# Side-chain swaps in a minibinder against acylphosphatase

Target, a chordate acylphosphatase: MSYTSVDFEVHGRVQGVCFRMYTEDEARRLGVVGWVRNTRQGTVDGQVQGPTDKVRQMKQWLQYEGSPSSIIDYATFRNEKTISKPTQKGFFTRY

Starting minibinder, 94 residues: EEEYEEPESEEEREKNFKELMKEFRKVLEELAKEGKLSEKELKEMKEKMEKRPYFAMDVLDINLEQQQEYLKLPEETLKQIIKEQAKIYLKALQ

Backbone model:
């Protein structure tokens, strides 16, 4: 089984709409780990790690769905790489 | 150069989380008494609070710095912010 780690940043109307809470819920549903936070620039960023097919599904959610009240303009992904095992434990909000 | 560090103990952080959750719960109960929150909605919110120890932070969509600022606000101002964000969260559940 191949694991992927990727950093993300989501742009749009993504703060004040419970985006972080829904990100945690989706990550747990998919069985991926990592973290999410609000930035001072008005975006939501974080890291996702897990089986490659689950990380792909999580990237789709971050690009096209988000929380019910969000409006996603676009998402960027950086530092995407194959890893032998996750370096994060659980999926949590960084406050 | 020294790091920018304002030491906030784990104990102080946990106290602030609990204090905000207490204010959040108080506002929800007031909304229910005023008929602005249904019995079903109140029950659902209480269940979420039991499962998520930082639920108030999640619904208010704030960080630790904002939490400290919120706890310094006049009670009526904080109450109004909580009411607004709770309505946004509840609308999203539908």
């Amino acid at each position: 089984m191949s694991y992927t780690s990727v950093d993300f940043e989501v742009h749009g109307r993504v703060q004040g709409v419970c985006f972080r809470m829904y990100t945690e819920d989706e990550a747990r549903r998919l069985g991926v780990v990592g973290w999410v936070r609000n930035t001072r620039q008005g975006t939501v960023d974080g890291q996702v790690q897990g089986p490659t097919d689950k990380v792909r599904q999580m990237k789709q959610w971050l690009q096209y769905e988000g929380s019910p009240s969000s409006i996603i303009d676009y998402a960027t992904f950086r530092n995407e790489k194959t890893i032998s095992k996750p370096t994060q434990k659980g999926f949590f909000t960084r406050y | 150069e020294e790091e920018y560090e304002e030491p906030e103990s784990e104990e102080e952080r946990e106290k602030n989380f609990k204090e905000l959750m207490k204010e959040f719960r108080k506002v929800l109960e007031e909304l229910a008494k005023e008929g602005k929150l249904s019995e079903k909605e109140l029950k659902e919110m209480k269940e979420k609070m039991e499962k998520r120890p930082y639920f108030a932070m999640d619904v208010l969509d704030i960080n630790l710095e904002q939490q400290q600022e919120y706890l310094k606000l006049p009670e009526e101002t904080l109450k109004q912010i909580i009411k607004e964000q709770a309505k946004i969260y509840l609308k999203a559940l539908q």

The site on the target comprised the Val14–Cys18 loop, a helix bearing Arg20, Met21, Tyr22, Glu24, Asp25 and Arg28, strand residues Asn38 and Thr93, and loop residues Arg40, Pro68, Ser69 and Tyr95. All structures and binding effects here were computed, not measured. Each round was built on and compared with the current lead, the best design up to that point.

## Round 1: R52K + M57F

Binder loop residue Arg52 lay against target Met21 and formed salt bridges with Glu24 and Asp25, close to the like-charged Arg28. Binder Met57, in helix 3, touched target Tyr95 and hydrogen-bonded through its backbone to Arg20.

The pair was predicted to be damaging and was dropped. Lys52 kept only the Glu24 bridge, and Phe57 only the Tyr95 contact. Lysine may span neighboring carboxylates less well than arginine, though neither swap was tested alone.

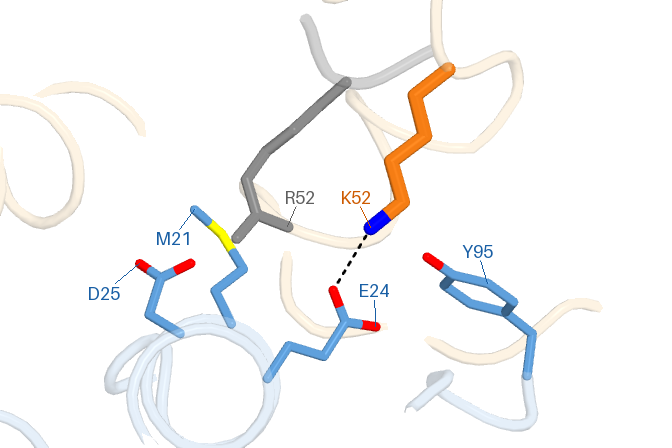
R52K, with the old side chain gray, the new one orange, and target Met21, Glu24, Asp25 and Tyr95 blue. Here and below, any dashes link polar atoms that lie close in one sampled model; only those that persist from model to model count as bonds in the text.

## Round 2: F17M + A32K

Phe17 and Ala32, in binder helix 1, had no lasting contact with the target. The calculation favored the swaps, and this variant became the current lead.

Neither new residue engaged the target. Elsewhere, binder Asn63 gained hydrogen bonds to target Arg20 and Asn38, binder Ala92 reached target Tyr22, and binder Met57 lost its Arg20 bond. The benefit was presumably indirect and could not be assigned to either swap.

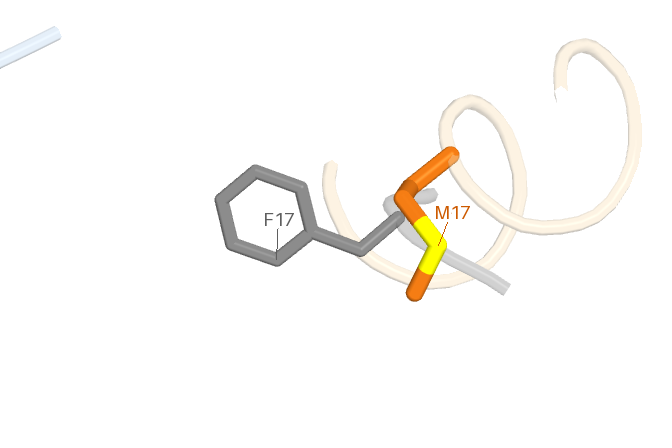
F17M, with no target residue near enough to draw.

## Round 3: L64E

Leu64, in binder helix 4, rested against target Tyr95. The swap gave a predicted loss and was set aside. Glu64 only grazed the ring, and binder Asp61 and Asn63 lost some hydrogen bonds. A carboxylate probably suited this aromatic surface less well than leucine's hydrocarbon.

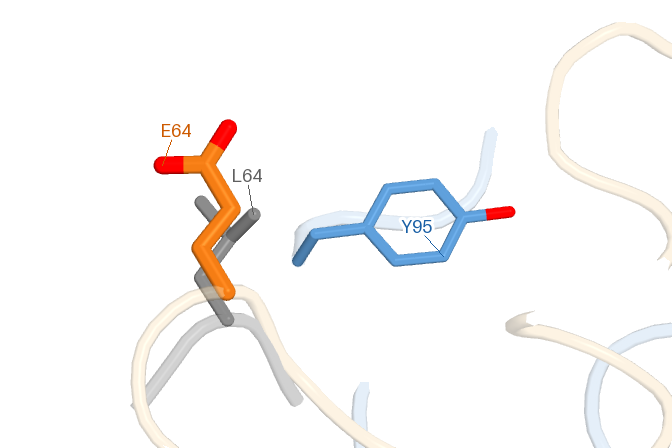
L64E beside target Tyr95.

## Round 4: D61Q

Binder loop residue Asp61 hydrogen-bonded to the backbone of target Gly16, Val17 and Cys18, bonded with Asn38 and formed a salt bridge with Arg20.

Glutamine was strongly disfavored by the calculation, and the lead stood. The variant could not be placed reliably on the target. A longer, neutral amide was likely a poor match for a pocket where backbone NH groups and arginine could stabilize an anion.

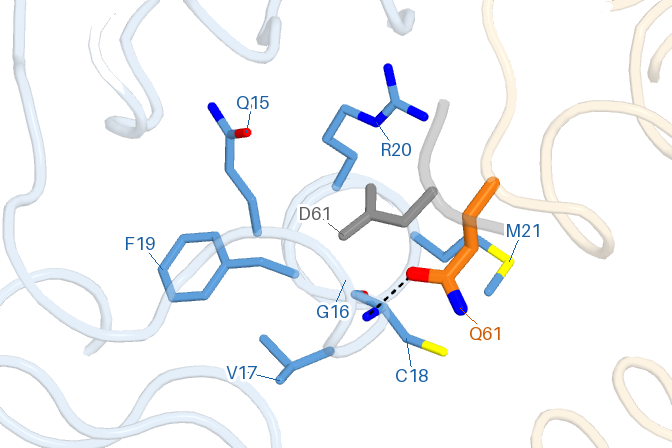
D61Q among target residues Gln15 through Met21.

## Round 5: E65D + Y89D

Binder Glu65, in helix 4, brushed target Arg40, while binder Tyr89, in helix 5, leaned on target Met21. A large predicted loss ruled the pair out.

Asp65 had no persistent partner, and Asp89 touched target Cys18 instead of Met21. Trading a ring for a charge beside nonpolar residues was a plausible cause, although E65D may have contributed.

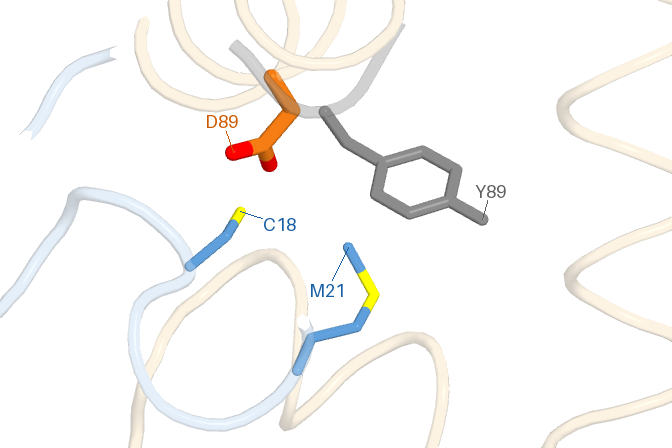
Y89D with target Cys18 and Met21.

## Round 6: Y54F + D61E

Binder loop residue Tyr54 contacted target Tyr95, and binder Asp61 occupied the pocket between target Gly16, Arg20 and Asn38. The variant was a much poorer predicted binder and was discarded.

No dependable binding geometry emerged. Glutamate preserved the charge, so its extra length may have been the problem, but the missing Tyr54 hydroxyl was not tested separately.

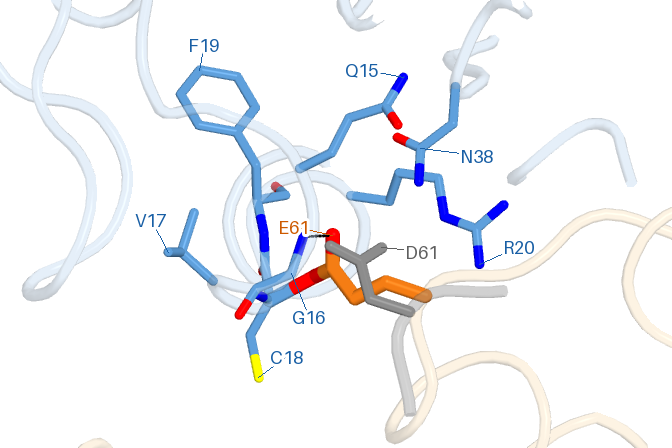
D61E with target Gln15 through Arg20 and Asn38.

## Round 7: D61G

This swap removed the binder side chain that linked the target's Gly16–Cys18 backbone, Arg20 and Asn38. The predicted effect was strongly negative, so Asp61 stayed. The binder's placement became uncertain. Since glycine could not crowd the pocket, the likely costs were the absent carboxylate and a looser loop.

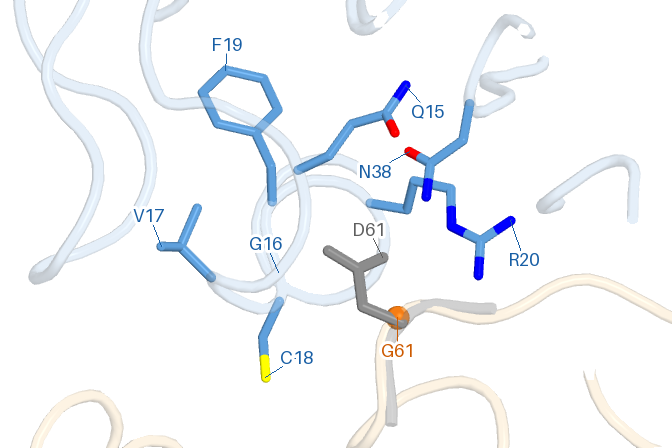
D61G laid onto the earlier design's pose, with target Gln15 through Arg20 and Asn38.

## Round 8: D61L

Leucine replaced binder Asp61, the salt-bridge partner of target Arg20, with a similarly branched but nonpolar side chain. It was predicted to be severely damaging and was not kept. No trustworthy complex was obtained. Branched shape apparently could not substitute for charge and hydrogen bonding.

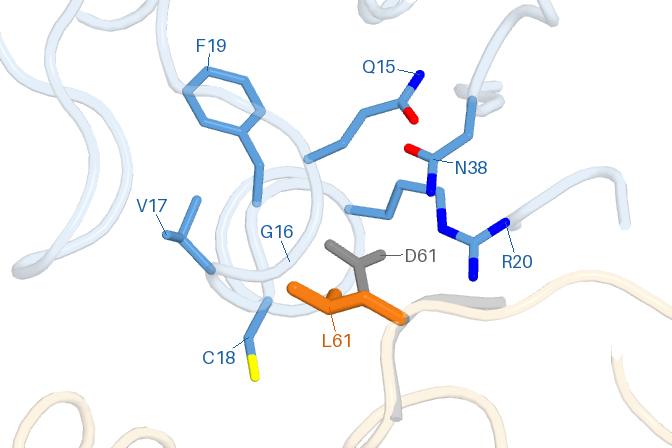
D61L overlaid on the earlier design's pose, with target Gln15 through Arg20 and Asn38.

## Round 9: I88Y

Ile88, in binder helix 5, lightly touched target Gly16, Val17, Cys18, Tyr22 and Ser69. Tyrosine brought a large predicted loss and was rejected. The variant had no well-defined position on the target. With so many close neighbors, there may have been no room for a ring.

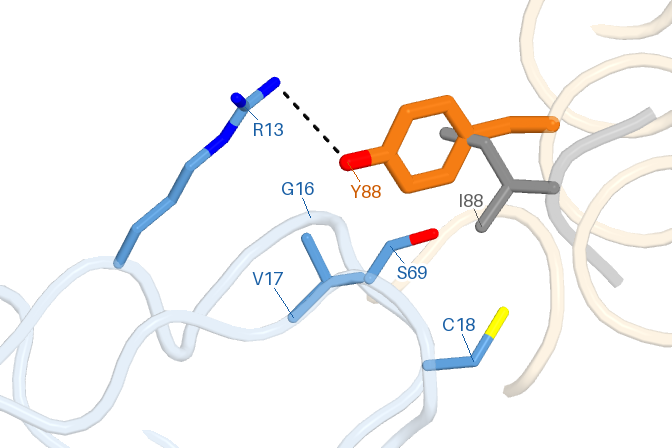
I88Y near target Arg13, Gly16, Val17, Cys18 and Ser69.

## Round 10: V59F + L64E

Val59, in binder helix 3, skimmed target Cys18 and Met21, while binder Leu64 covered target Tyr95. The calculation strongly disfavored the pair, leaving the lead unchanged.

New contacts could not be assigned reliably. L64E alone had been less harmful, suggesting that Phe59 added a penalty, perhaps through crowding.

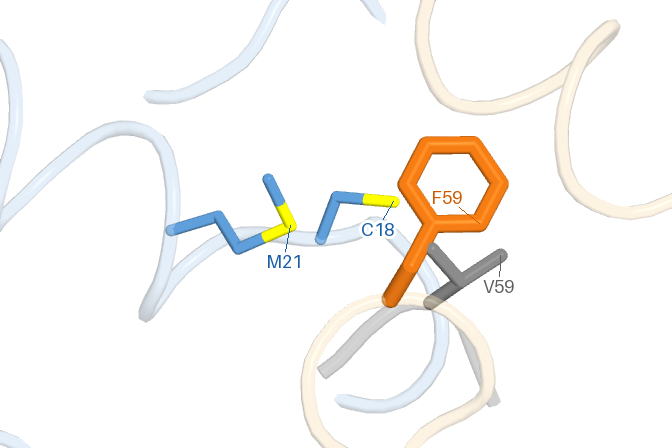
V59F facing target Cys18 and Met21.

## Round 11: I62H + A92F

The backbone of binder loop residue Ile62 hydrogen-bonded to target Arg20. Ala92, in binder helix 5, sat against target Tyr22 and Pro68. The predicted effect was negative, and neither swap was retained.

The backbone of His62 bonded to target Asn38 instead, and Phe92 met target Met21, Tyr22 and Asp25. The binder shifted, and its Asn63 lost hydrogen bonds and packing. The bulky ring may have forced that movement, though histidine could also have done so.

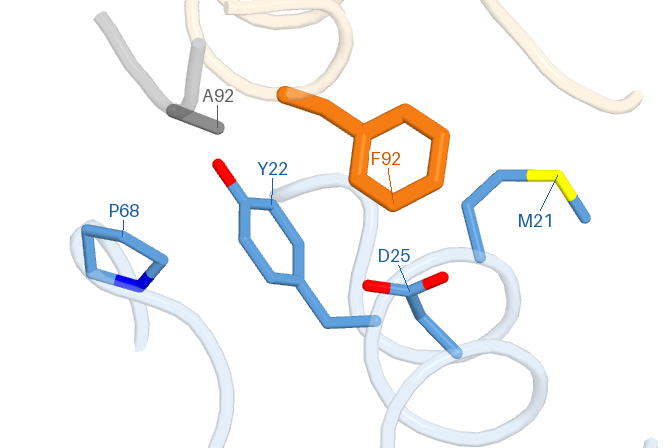
A92F with target Met21, Tyr22, Asp25 and Pro68.

## Round 12: Q85Y

Gln85, in binder helix 5, hydrogen-bonded to the backbone of target Gly16. Tyrosine was predicted to be advantageous and joined the current lead.

Tyr85 made only glancing contact with Gly16. Binder Met57 regained its bond to target Arg20 as binder Asn63 lost its own. Binder Asp61 reached target Gln15 but gave up its Val17 and Cys18 bonds. These mixed changes did not explain the gain.

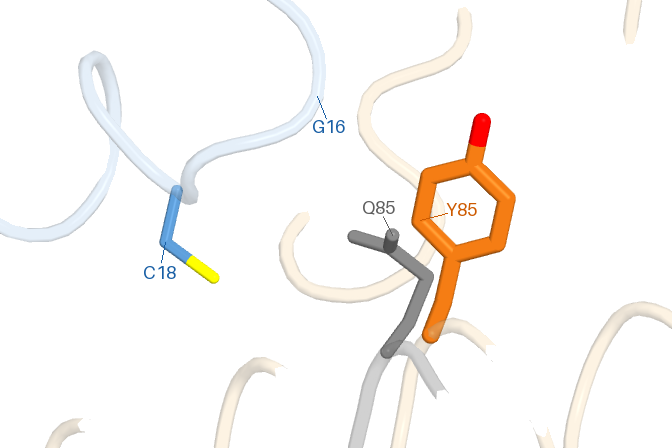
Q85Y beside target Gly16 and Cys18.

## Round 13: L73A

Leu73 lay in a binder loop, without sustained target contact. Shortening it produced a much poorer predicted binder, which was dropped. No reliable complex emerged, and interface contacts offered no explanation. Leucine may have supported the binder's own fold.

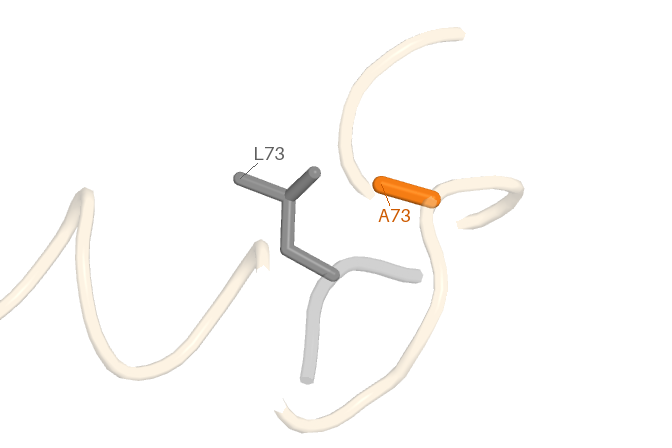
L73A, with no target residue close enough to show.

## Round 14: A92D

In the current lead, binder Ala92 touched target Pro68. Aspartate yielded a predicted gain and was carried forward.

Asp92 hydrogen-bonded to target Tyr22 and Ser69 while nestling against Tyr22 and Pro68. Binder Tyr85 also settled onto target Gly16. The short carboxylate probably helped by accepting bonds from nearby hydroxyls, which alanine's methyl could not do.

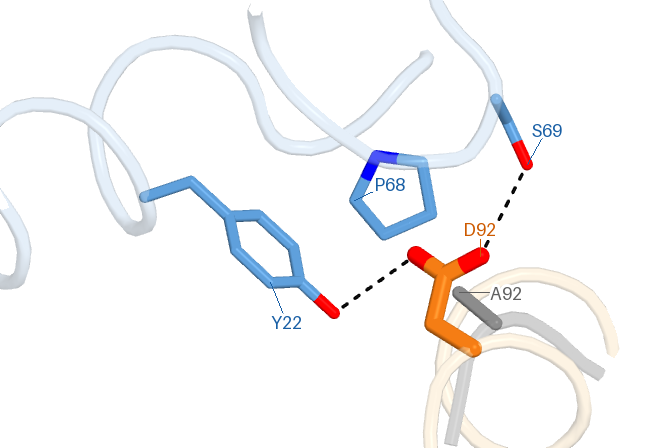
A92D with target Tyr22, Pro68 and Ser69.

## Round 15: D61L

In the updated lead, binder Asp61 still engaged target Gly16, Arg20 and Asn38. Leucine again caused a large predicted loss and was rejected. The binding geometry was unresolved, suggesting that Tyr85 and Asp92 on the binder could not compensate for the missing carboxylate.

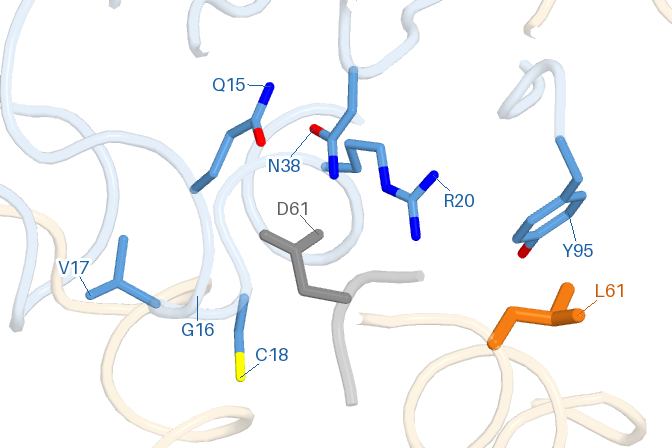
D61L laid onto the earlier design's pose, with target Gln15 through Cys18, Arg20, Asn38 and Tyr95.

## Round 16: L64V + Y89V

Binder Leu64 held target Tyr95 through packing and a backbone-to-backbone hydrogen bond. Binder Tyr89 spanned target Cys18, Met21 and Tyr22. The pair was predicted to be highly damaging, and the lead was kept.

Val64 retained only the backbone bond, and Val89 reached only Met21. Binder Phe55 and Asp92 also lost packing against target Met21 and Pro68, respectively. Valine was probably too short at one or both positions.

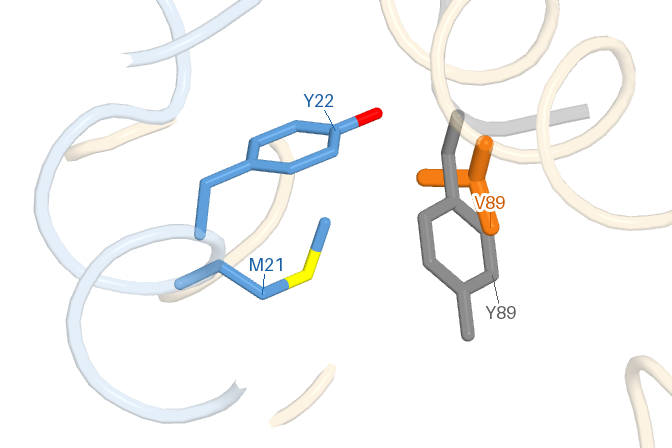
Y89V, with the old binder laid onto the new pose, near target Met21 and Tyr22.

## Round 17: D58M

Asp58, in binder helix 3, lay against target Met21 and hydrogen-bonded to Tyr95. Methionine was strongly disfavored by the calculation and was not adopted.

Met58 touched target Arg20, Met21, Glu24 and Thr93, and binder Tyr54 gained a bond to target Glu24. Broader packing apparently did not repay losing the Tyr95 hydrogen bond and a negative charge near Arg20.

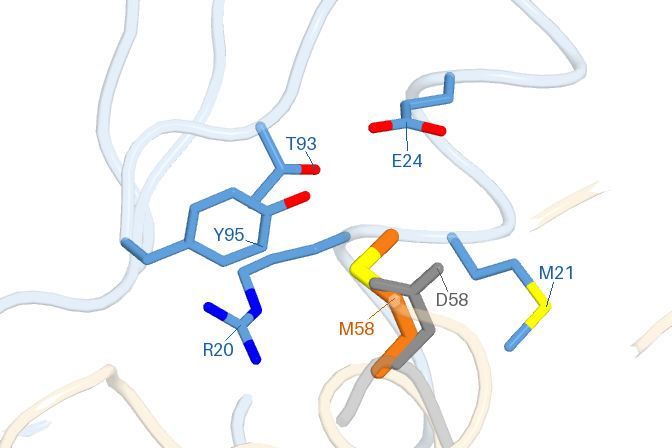
D58M with target Arg20, Met21, Glu24, Thr93 and Tyr95.

## The best design

Final sequence: EEEYEEPESEEEREKNMKELMKEFRKVLEELKKEGKLSEKELKEMKEKMEKRPYFAMDVLDINLEQQQEYLKLPEETLKQIIKEYAKIYLKDLQ

The round 14 design, carrying F17M + A32K + Q85Y + A92D, ranked highest. It was a far better predicted binder than the start, with a confidently modelled interface.

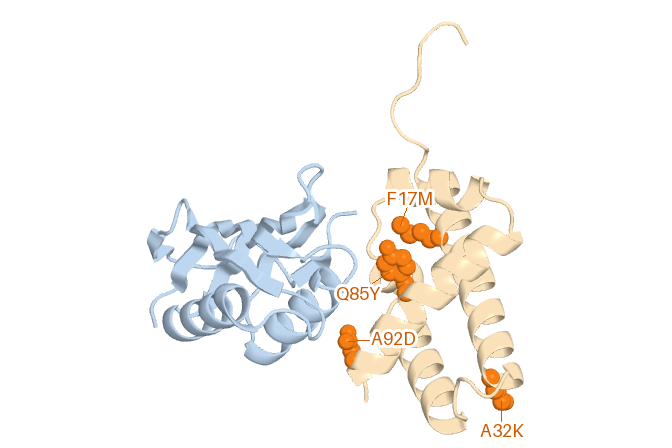
The final complex, with the target pale blue, the binder pale orange and side chains that differ from the start as orange spheres.

## What this target wants from a binder

Above all, the predictions favored aspartate at binder position 61, where a short carboxylate met the target's Gly16 backbone, Arg20 and Asn38. Every variant that replaced it suffered a large predicted loss. Aspartate was also preferred to methionine at binder position 58, facing target Tyr95, and to alanine at 92, facing target Tyr22 and Ser69.

Around these polar anchors, the favored binder set Leu64 against target Tyr95, Tyr85 beside target Gly16, and Tyr89 across target Cys18, Met21 and Tyr22, while its Arg52 bridged target Glu24 and Asp25. Support for Tyr89 and Arg52 came only from paired swaps.

The predictions argued against a negative charge at binder position 64 and an aromatic ring at 88, and less directly against rings at 59 and 92 or short side chains at 89. Away from the interface, they favored keeping the binder's Leu73 and carrying Met17 and Lys32 together.